# Antibody variants against a HicB-like antitoxin domain

Our target was the HicB-like antitoxin of toxin-antitoxin system domain-containing protein, from the Terrabacteria group: MKTNSQLKHQSLEYYLSLKYPMSIYPEEDGGYTVIIPDLPGCMSQGDNLEEAIENINEARELWIETVYCSGKKQIPLPSKLISIINS

We began with this antibody Fv, its VH and VL each numbered sequentially: VH: EVQLVESGAEVKKPGSSVKVSCKASGYTFTSYNIHWVRQAPGQGLEWMGGIVPLTGRAYYAQKFQGRVTITADESTSTAYMELSSLRSEDTAVYYCARLDFVDVDGDDVWGQGTTVTVSS VL: QSALTQPASVSGSLGQSVTISCTGTSSDPLALKYLSWYQQHPGKAPNLMIYETTRASGVSNRFSGSKSGNTASLTISGLQAEDEADYYCSSLNSKYRIVFGGGTKLTVL

Folding the sequences together gives this model.
């Protein structure tokens, strides 16, 4: 459509389907912090693990959609996928 | 030249709904999220929700979940916020804003504000 | 519940510096994520002043932001009359939602 100047290499659906490694940190108060290191600033917290995972999945989708729509930077590939490609 | 222009002031009865429009110009509408922020007289800023215009994904503050609906029409470059079951405490100025969270050099753009008065 | 606490008001004299604080709860490690500062003059929409540690386009270098622990600070040096306004901090919470602080009214004496 009109924003084709930097429709990245792939569709939005492609990036939303990628499997990103997550780092999970139990907290002293009993909650959990979850971070997606490959997506800078993409992190969340929950009072239990199920809640934390739901929150990080929503954060990931919003992160990806926002960056994709802006077109200002490329969405990083999952680091595990990059390692396989370079082998 | 980037502008967000909101619809005009509204006077509403309790229990009714209001729908405020926010027409964007001067930029690619689908490239930025639109947010809605309100401010009651003499009070602070209160975020209500936002939308990703390209996908239509709306997301809401917990306080407004179930009462607010945010939509976007790409063909007219217009976002909408509808607030239902109005009460007197919903009297406020309602702003739409283009806010950028993941880009450290982004500028925000705000609409002029729409005054909604809820009175019996 | 909103976790960003600001003082209701601060004041300072022309030419001096003031600092406005924004404190998140200590139990929320994401309380100051994407921390921003807005200025709002009466009757006008808010203006973004600081995003994280970066000044927004056109903002005077008299404005600076910092974070330490769960407290963020906006410092305004060389106070001028036009700095008299309301100031708000904002952040993203754990569900990727925006939260505003309660606002601080700056009076320039």
């Amino acid at each position: 459509m009109k924003t084709n100047s930097q429709l990245k290499h792939q569709s939005l659906e492609y990036y939303l389907s990628l499997k990103y490694p997550m780092s999970i940190y139990p907290e002293e108060d009993g909650g959990y912090t979850v971070i997606i290191p490959d997506l800078p600033g993409c992190m969340s917290q929950g009072d239990n693990l199920e809640e934390a995972i739901e929150n990080i999945n929503e954060a990931r989708e919003l992160w990806i959609e926002t960056v994709y729509c802006s077109g200002k930077k490329q969405i990083p590939l999952p680091s595990k996928l990059i390692s396989i490609i370079n082998s | 030249e980037v502008q967000l222009v909101e619809s005009g002031a509204e006077v509403k009865k309790p229990g009714s709904s209001v729908k405020v429009s926010c027409k964007a110009s001067g930029y690619t509408f689908t490239s930025y999220n639109i947010h809605w922020v309100r401010q009651a007289p003499g009070q602070g800023l209160e975020w209500m929700g936002g939308i990703v215009p390209l996908t239509g994904r709306a997301y809401y503050a917990q306080k407004f979940q179930g009462r607010v609906t945010i939509t976007a029409d790409e063909s007219t470059s217009t976002a909408y916020m509808e607030l239902s079951s109005l009460r007197s405490e919903d009297t406020a100025v309602y702003y739409c804003a283009r806010l950028d969270f993941v880009d450290v050099d982004g500028d925000d753009v705000w609409g002029q504000g729409t005054t909604v008065t809820v009175s019996s | 519940q909103s976790a960003l606490t600001q003082p209701a008001s601060v004041s300072g004299s022309l030419g001096q510096s003031v600092t406005i604080s924004c404190t998140g709860t200590s139990s929320d490690p994401l309380a100051l994520k994407y921390l921003s500062w807005y200025q709002q003059h009466p009757g006008k929409a808010p203006n973004l002043m600081i995003y994280e540690t970066t000044r927004a386009s056109g903002v005077s270098n008299r404005f600076s932001g910092s974070k330490s622990g769960n407290t963020a600070s906006l410092t305004i040096s060389g106070l001028q009359a036009e700095d008299e306004a309301d100031y708000y901090c904002s952040s993203l919470n754990s569900k990727y939602r925006i939260v505003f602080g309660g606002g601080t009214k700056l009076t320039v004496l």

Every structure and binding effect here is a computed best guess, and none was measured.

## 1. VH Val52 to Phe

Assessed against the target, VH Val52 to Phe gave a predicted loss in affinity. This CDR-H2 valine had rested on the target's helical Glu65 and Cys69, and with phenylalanine the antibody could not be placed reliably. Perhaps the ring needed more room than this particular arrangement offered.

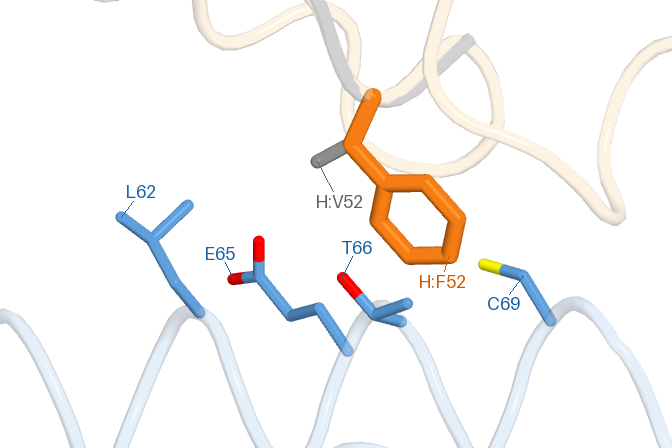
VH Val52 to Phe near target Glu65 and Cys69, with the old side chain gray, the new one orange and target residues blue. In every panel, a dashed line is a polar contact in that particular model; the description keeps to bonds found in a majority of the models.

## 2. VH Asp103 to Thr, VL Tyr34 to Arg, VL Ser94 to Arg

Binding-wise, the variant combining VH Asp103 to Thr, VL Tyr34 to Arg and VL Ser94 to Arg was predicted to be impaired. The original residues had, respectively, formed a salt bridge with target Lys72, leaned on target Gly41 and touched target Gln45. Threonine cannot keep that charge pair, but with three replacements and an uncertain structure, we could not assign blame.

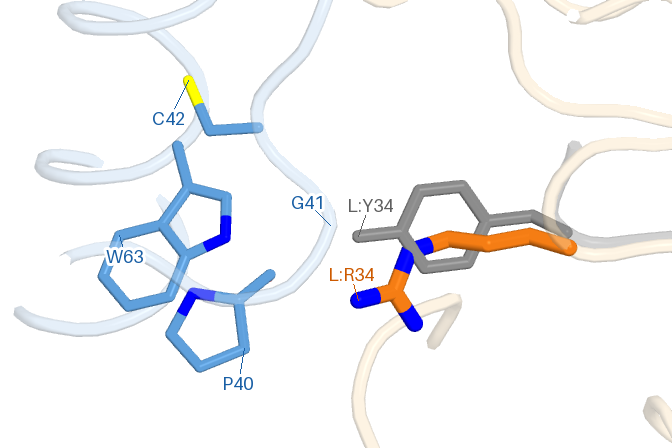
VL Tyr34 to Arg beside target Pro40, Gly41, Cys42 and Trp63.

## 3. VL Tyr34 to Val

The computed guess was that VL Tyr34 to Val strengthened binding, so this variant became the reference. In CDR-L1, tyrosine had pressed against the target's loop residue Gly41, which valine only grazed.

Why would less contact help? Possibly the smaller side chain let the antibody settle differently. VL Ser94 left target Gln45 for Cys42 and Met43, while VL Tyr96 now lay against target Leu62, Trp63 and Thr66.

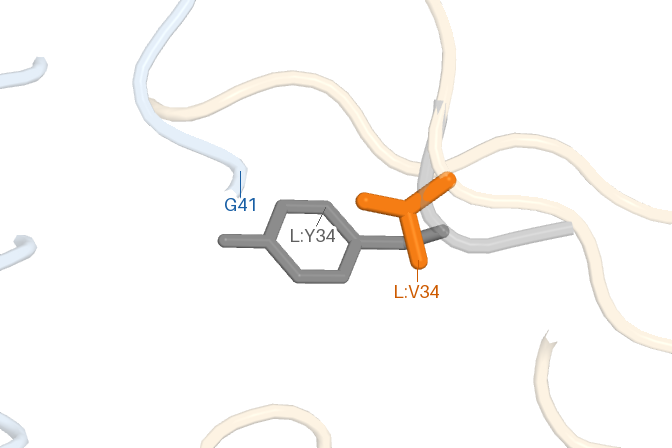
VL Tyr34 to Val next to target Gly41.

## 4. VL Tyr96 to Trp

Benchmarked against the reference, VL Tyr96 to Trp ranked about equally for predicted binding. The larger CDR-L3 ring kept target Leu62 and Trp63 but gave up Thr66, and VH Val52 slipped off target Cys69. Either aromatic apparently served in this setting, and tyrosine stayed.

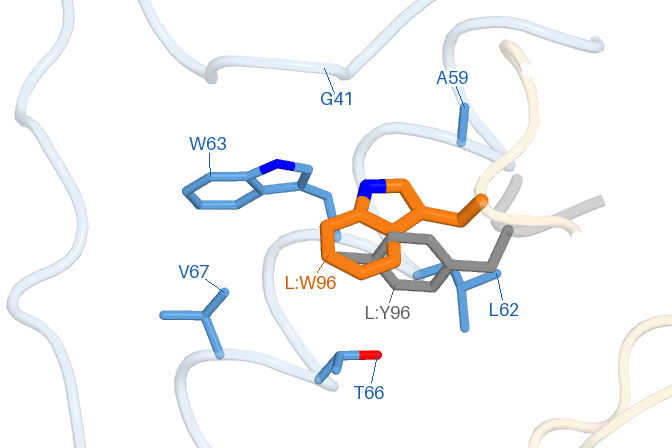
VL Tyr96 to Trp among target Leu62, Trp63 and Thr66.

## 5. VL Tyr96 to Arg

All told, the VL Tyr96 to Arg variant was expected to bind much more weakly. Tyrosine had covered target Leu62, Trp63 and Thr66, whereas arginine yielded no trustworthy complex. I would infer that this largely nonpolar patch could not repay the cost of burying a charge.

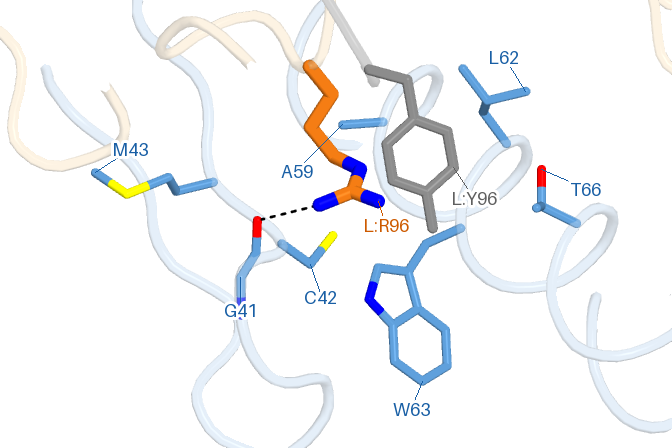
VL Tyr96 to Arg with target Ala59, Leu62, Trp63 and Thr66.

## 6. VH Ser31 to Glu, VL Ser94 to Glu, VL Tyr96 to Val

With VH Ser31 to Glu, VL Ser94 to Glu and VL Tyr96 to Val on the binder, modelled binding was roughly flat, and the reference stood. VH residue 31 still only brushed target Cys69 and Ser70. VL Glu94 exchanged serine's contacts with target Cys42 and Met43 for packing on Ala59 and a backbone hydrogen bond to Gly41.

VL Val96 kept target Leu62 and Thr66, while VL Lys95 picked up target Trp63 and lost both Asn55 and its salt bridge to Glu58. Gains and losses may have cancelled.

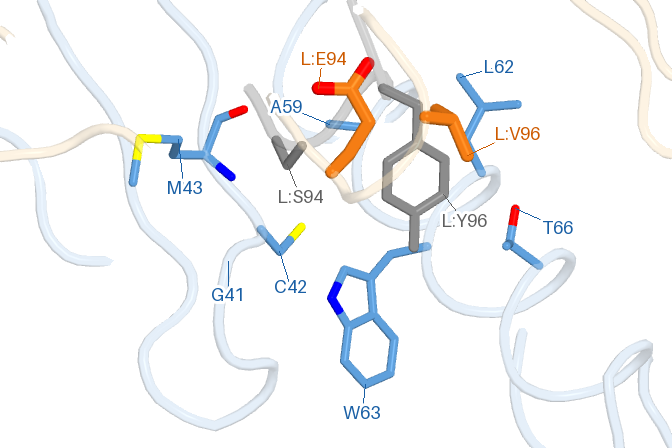
VL Ser94 to Glu and VL Tyr96 to Val near target Gly41, Met43, Ala59 and Leu62.

## 7. VL Asn93 to Tyr

Set against the target, VL Asn93 to Tyr showed essentially no change in predicted affinity and was not kept. This CDR-L3 asparagine had scarcely reached target Met43. Tyrosine hydrogen-bonded to Gln45 on the same target strand, but VL Arg97 lost its salt bridge to target Glu58, plausibly an even trade.

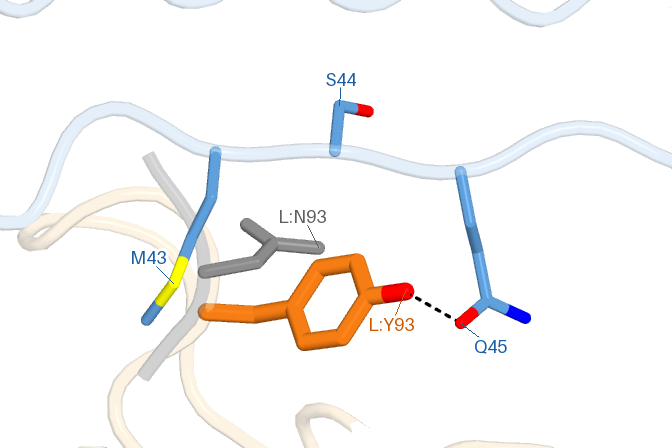
VL Asn93 to Tyr alongside target Met43, Ser44 and Gln45.

## 8. VH Val52 to Trp

In terms of predicted binding, the VH Val52 to Trp variant was severely impaired. Valine had sat against target Cys69, and tryptophan left the binding mode unresolved. As with phenylalanine earlier, I suspect the ring crowded the target helix in this setting.

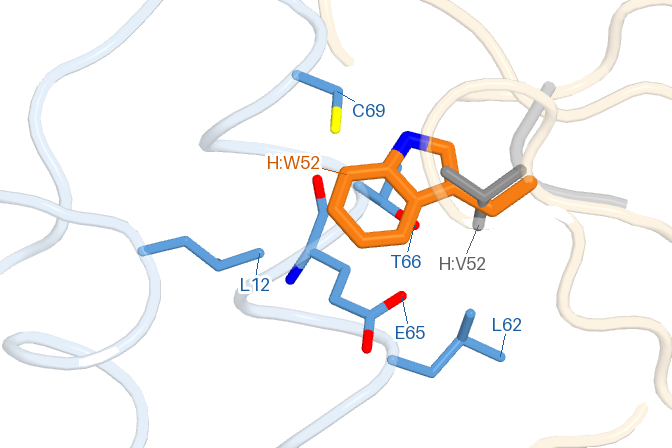
VH Val52 to Trp near target Leu62, Glu65, Thr66 and Cys69.

## 9. VH Thr30 to Leu, VH Thr55 to Ala, VH Arg57 to Tyr

The prediction was that VH Thr30 to Leu, Thr55 to Ala and Arg57 to Tyr together weakened binding greatly. VH Thr30 had hardly met target Cys69, but VH Thr55 had hydrogen-bonded to target Glu65, and VH Arg57 had formed salt bridges with target Glu61 and Glu65. No dependable structure emerged. Depriving those glutamates of partners was a likely cause, though this variant could not separate the replacements.

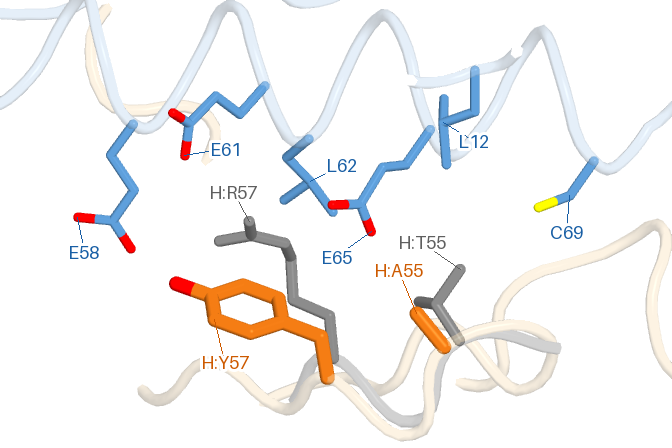
VH Arg57 to Tyr and VH Thr55 to Ala opposite target Glu61, Leu62 and Glu65.

## 10. VH Arg57 to Leu

Compared with the reference, VH Arg57 to Leu ranked far lower for predicted binding. Here the CDR-H2 arginine was changed alone, and the complex again became uncertain. Leucine might mimic its packing on target Leu62, but cannot form salt bridges with target Glu61 and Glu65. That suggested this acidic helix face needed a long, positive partner.

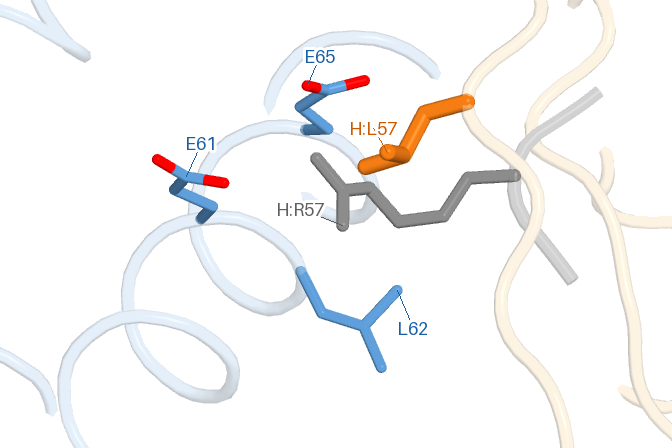
VH Arg57 to Leu facing target Glu61, Leu62 and Glu65.

## 11. VH Val52 to Phe, VH Asp100 to Pro, VL Ser94 to Arg

Altogether, the variant with VH Val52 to Phe, VH Asp100 to Pro and VL Ser94 to Arg was predicted to bind far more strongly, and it became the reference. Where serine had contacted target Cys42 and Met43, VL Arg94 made a backbone hydrogen bond to target Ser44, lay along Gln45 and formed salt bridges with Asp47 and Glu51.

VH Phe52 traded target Cys69 for Leu62, Glu65 and Thr66. In CDR-H3, VH Pro100 surrendered the salt bridge to target Lys72 and made no lasting contact. Nearby, VH Phe101 gained target Thr66, VH Val102 moved from target Val67 to Trp63, and the backbone hydrogen bond to target Lys73 passed from VH Val102 to Asp103. VH Asn33 lost its hydrogen bond to target Thr66.

Remember that VH Phe52 and VL Arg94 had each appeared in a losing variant. Their value apparently depended on the surrounding sequence, and we could not yet credit any single replacement.

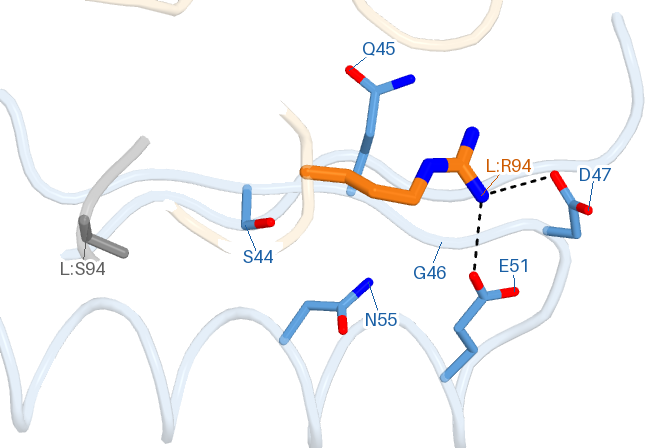
VL Ser94 to Arg with target Ser44, Gln45, Asp47 and Glu51.

## 12. VL Arg94 to Ser

Putting VL Arg94 to Ser on the binder sent predicted binding sharply down, so arginine stayed. Serine retained the backbone hydrogen bond to target Ser44 but lost Gln45 and both salt bridges. Elsewhere, VL Lys33 gained a hydrogen bond to the backbone of target Met43, and VH Ser31 left target Ser70. This reversal isolated the arginine, whose reach to the acidic pair probably mattered here.

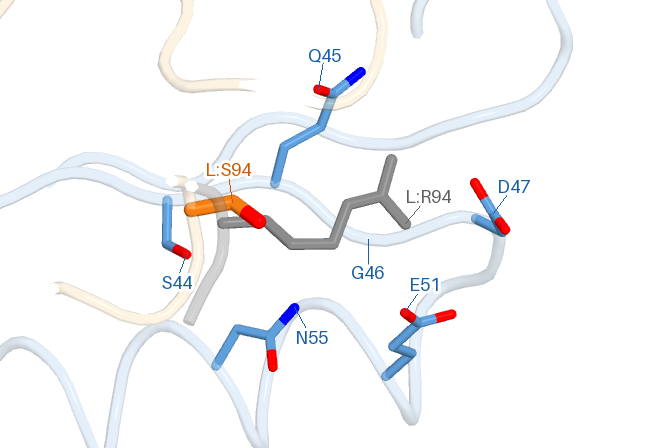
VL Arg94 to Ser near target Ser44, Gln45, Asp47 and Glu51.

## 13. VH Leu54 to Tyr

Evaluated against the target, VH Leu54 to Tyr brought no appreciable change in computed affinity, and leucine remained. Tyrosine preserved this CDR-H2 position's contact with target Cys69 and added target Lys2, Asn4, Lys8 and Tyr68, including a backbone hydrogen bond to Lys2. Those extra contacts did not explain the flat result, although the target's N-terminus may be too mobile to offer much grip.

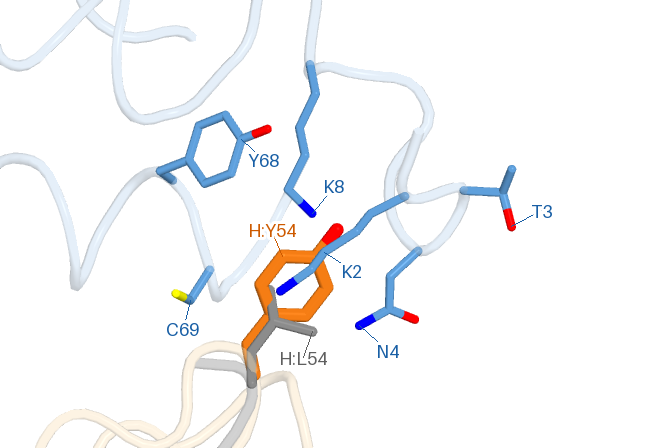
VH Leu54 to Tyr among target Lys2, Asn4, Lys8, Tyr68 and Cys69.

## 14. VL Tyr96 to Trp

Binding-wise, the VL Tyr96 to Trp variant was predicted to be improved, and it became the reference. Tyrosine had by now settled against target Cys42, Ala59 and Leu62, hydrogen-bonding to the backbone of Gly41. Tryptophan kept that packing, added target Trp63 and bonded to the backbone of Met43 instead, while VL Lys95 lost a hydrogen bond to target Asn55.

Notice that this same replacement had been neutral earlier. In the rearranged interface, the indole presumably filled the space between strand and helix better.

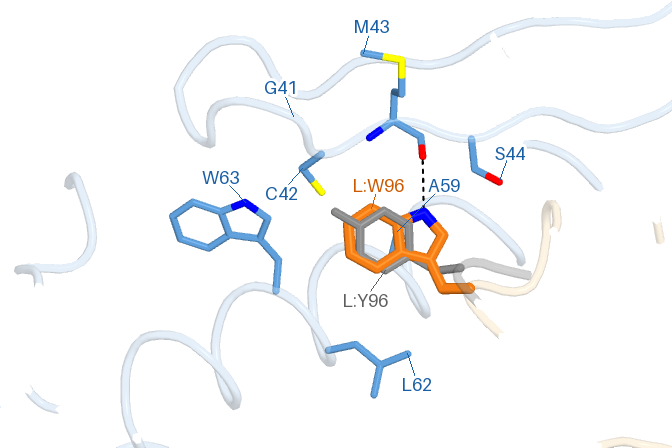
VL Tyr96 to Trp amid target Cys42, Met43, Ala59, Leu62 and Trp63.

## 15. VL Arg94 to Ser

Our computed guess was that VL Arg94 to Ser weakened binding greatly, so the reference held. Serine maintained contact with target Ser44 and Gln45, but lost Gly46 and the salt bridges to Asp47 and Glu51. VL Leu30 gained target Ser44, and VH Ser31 again left target Ser70. Since the Gln45 packing survived this time, the missing charge pairs looked the likelier explanation.

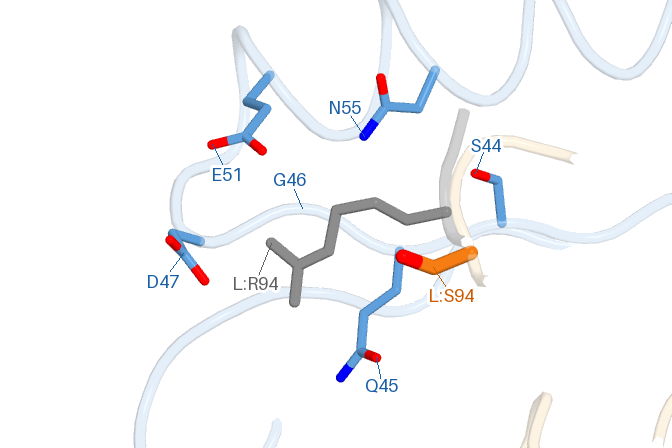
VL Arg94 to Ser beside target Gln45, Gly46, Asp47 and Glu51.

## What the predictions favored

The best design was variant 14, predicted to bind far better than the start, with a confidently modelled interface. It carried VH Val52 to Phe and Asp100 to Pro, with VL Tyr34 to Val, Ser94 to Arg and Tyr96 to Trp.

Here is its sequence: VH: EVQLVESGAEVKKPGSSVKVSCKASGYTFTSYNIHWVRQAPGQGLEWMGGIFPLTGRAYYAQKFQGRVTITADESTSTAYMELSSLRSEDTAVYYCARLPFVDVDGDDVWGQGTTVTVSS VL: QSALTQPASVSGSLGQSVTISCTGTSSDPLALKVLSWYQQHPGKAPNLMIYETTRASGVSNRFSGSKSGNTASLTISGLQAEDEADYYCSSLNRKWRIVFGGGTKLTVL

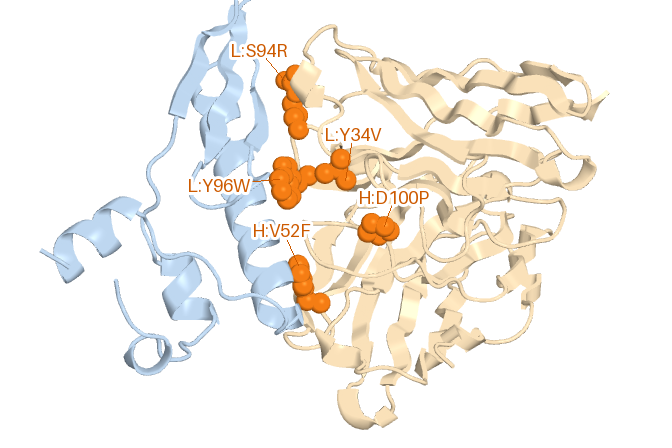
The whole final complex, with the target pale blue, the binder pale orange and side chains differing from the start as orange spheres.

So what did this target want? The predictions favored long, positive side chains at two acidic sites: VL Arg94 for target Asp47 and Glu51, and VH Arg57 for target Glu65. Between them, they favored VL Trp96 on the nonpolar patch around target Ala59, Leu62 and Trp63, and nearby, a small valine at VL position 34. VH Phe52, Phe101 and Val102 also covered the target helix, although the benefit of VH Phe52 or Pro100 was never isolated.

The predictions argued against removing either arginine, putting a positive charge at VL position 96, or enlarging VH position 52 on its own. Extra peripheral contacts earned little, and a replacement that did nothing in one setting was worth revisiting once its neighbors had changed.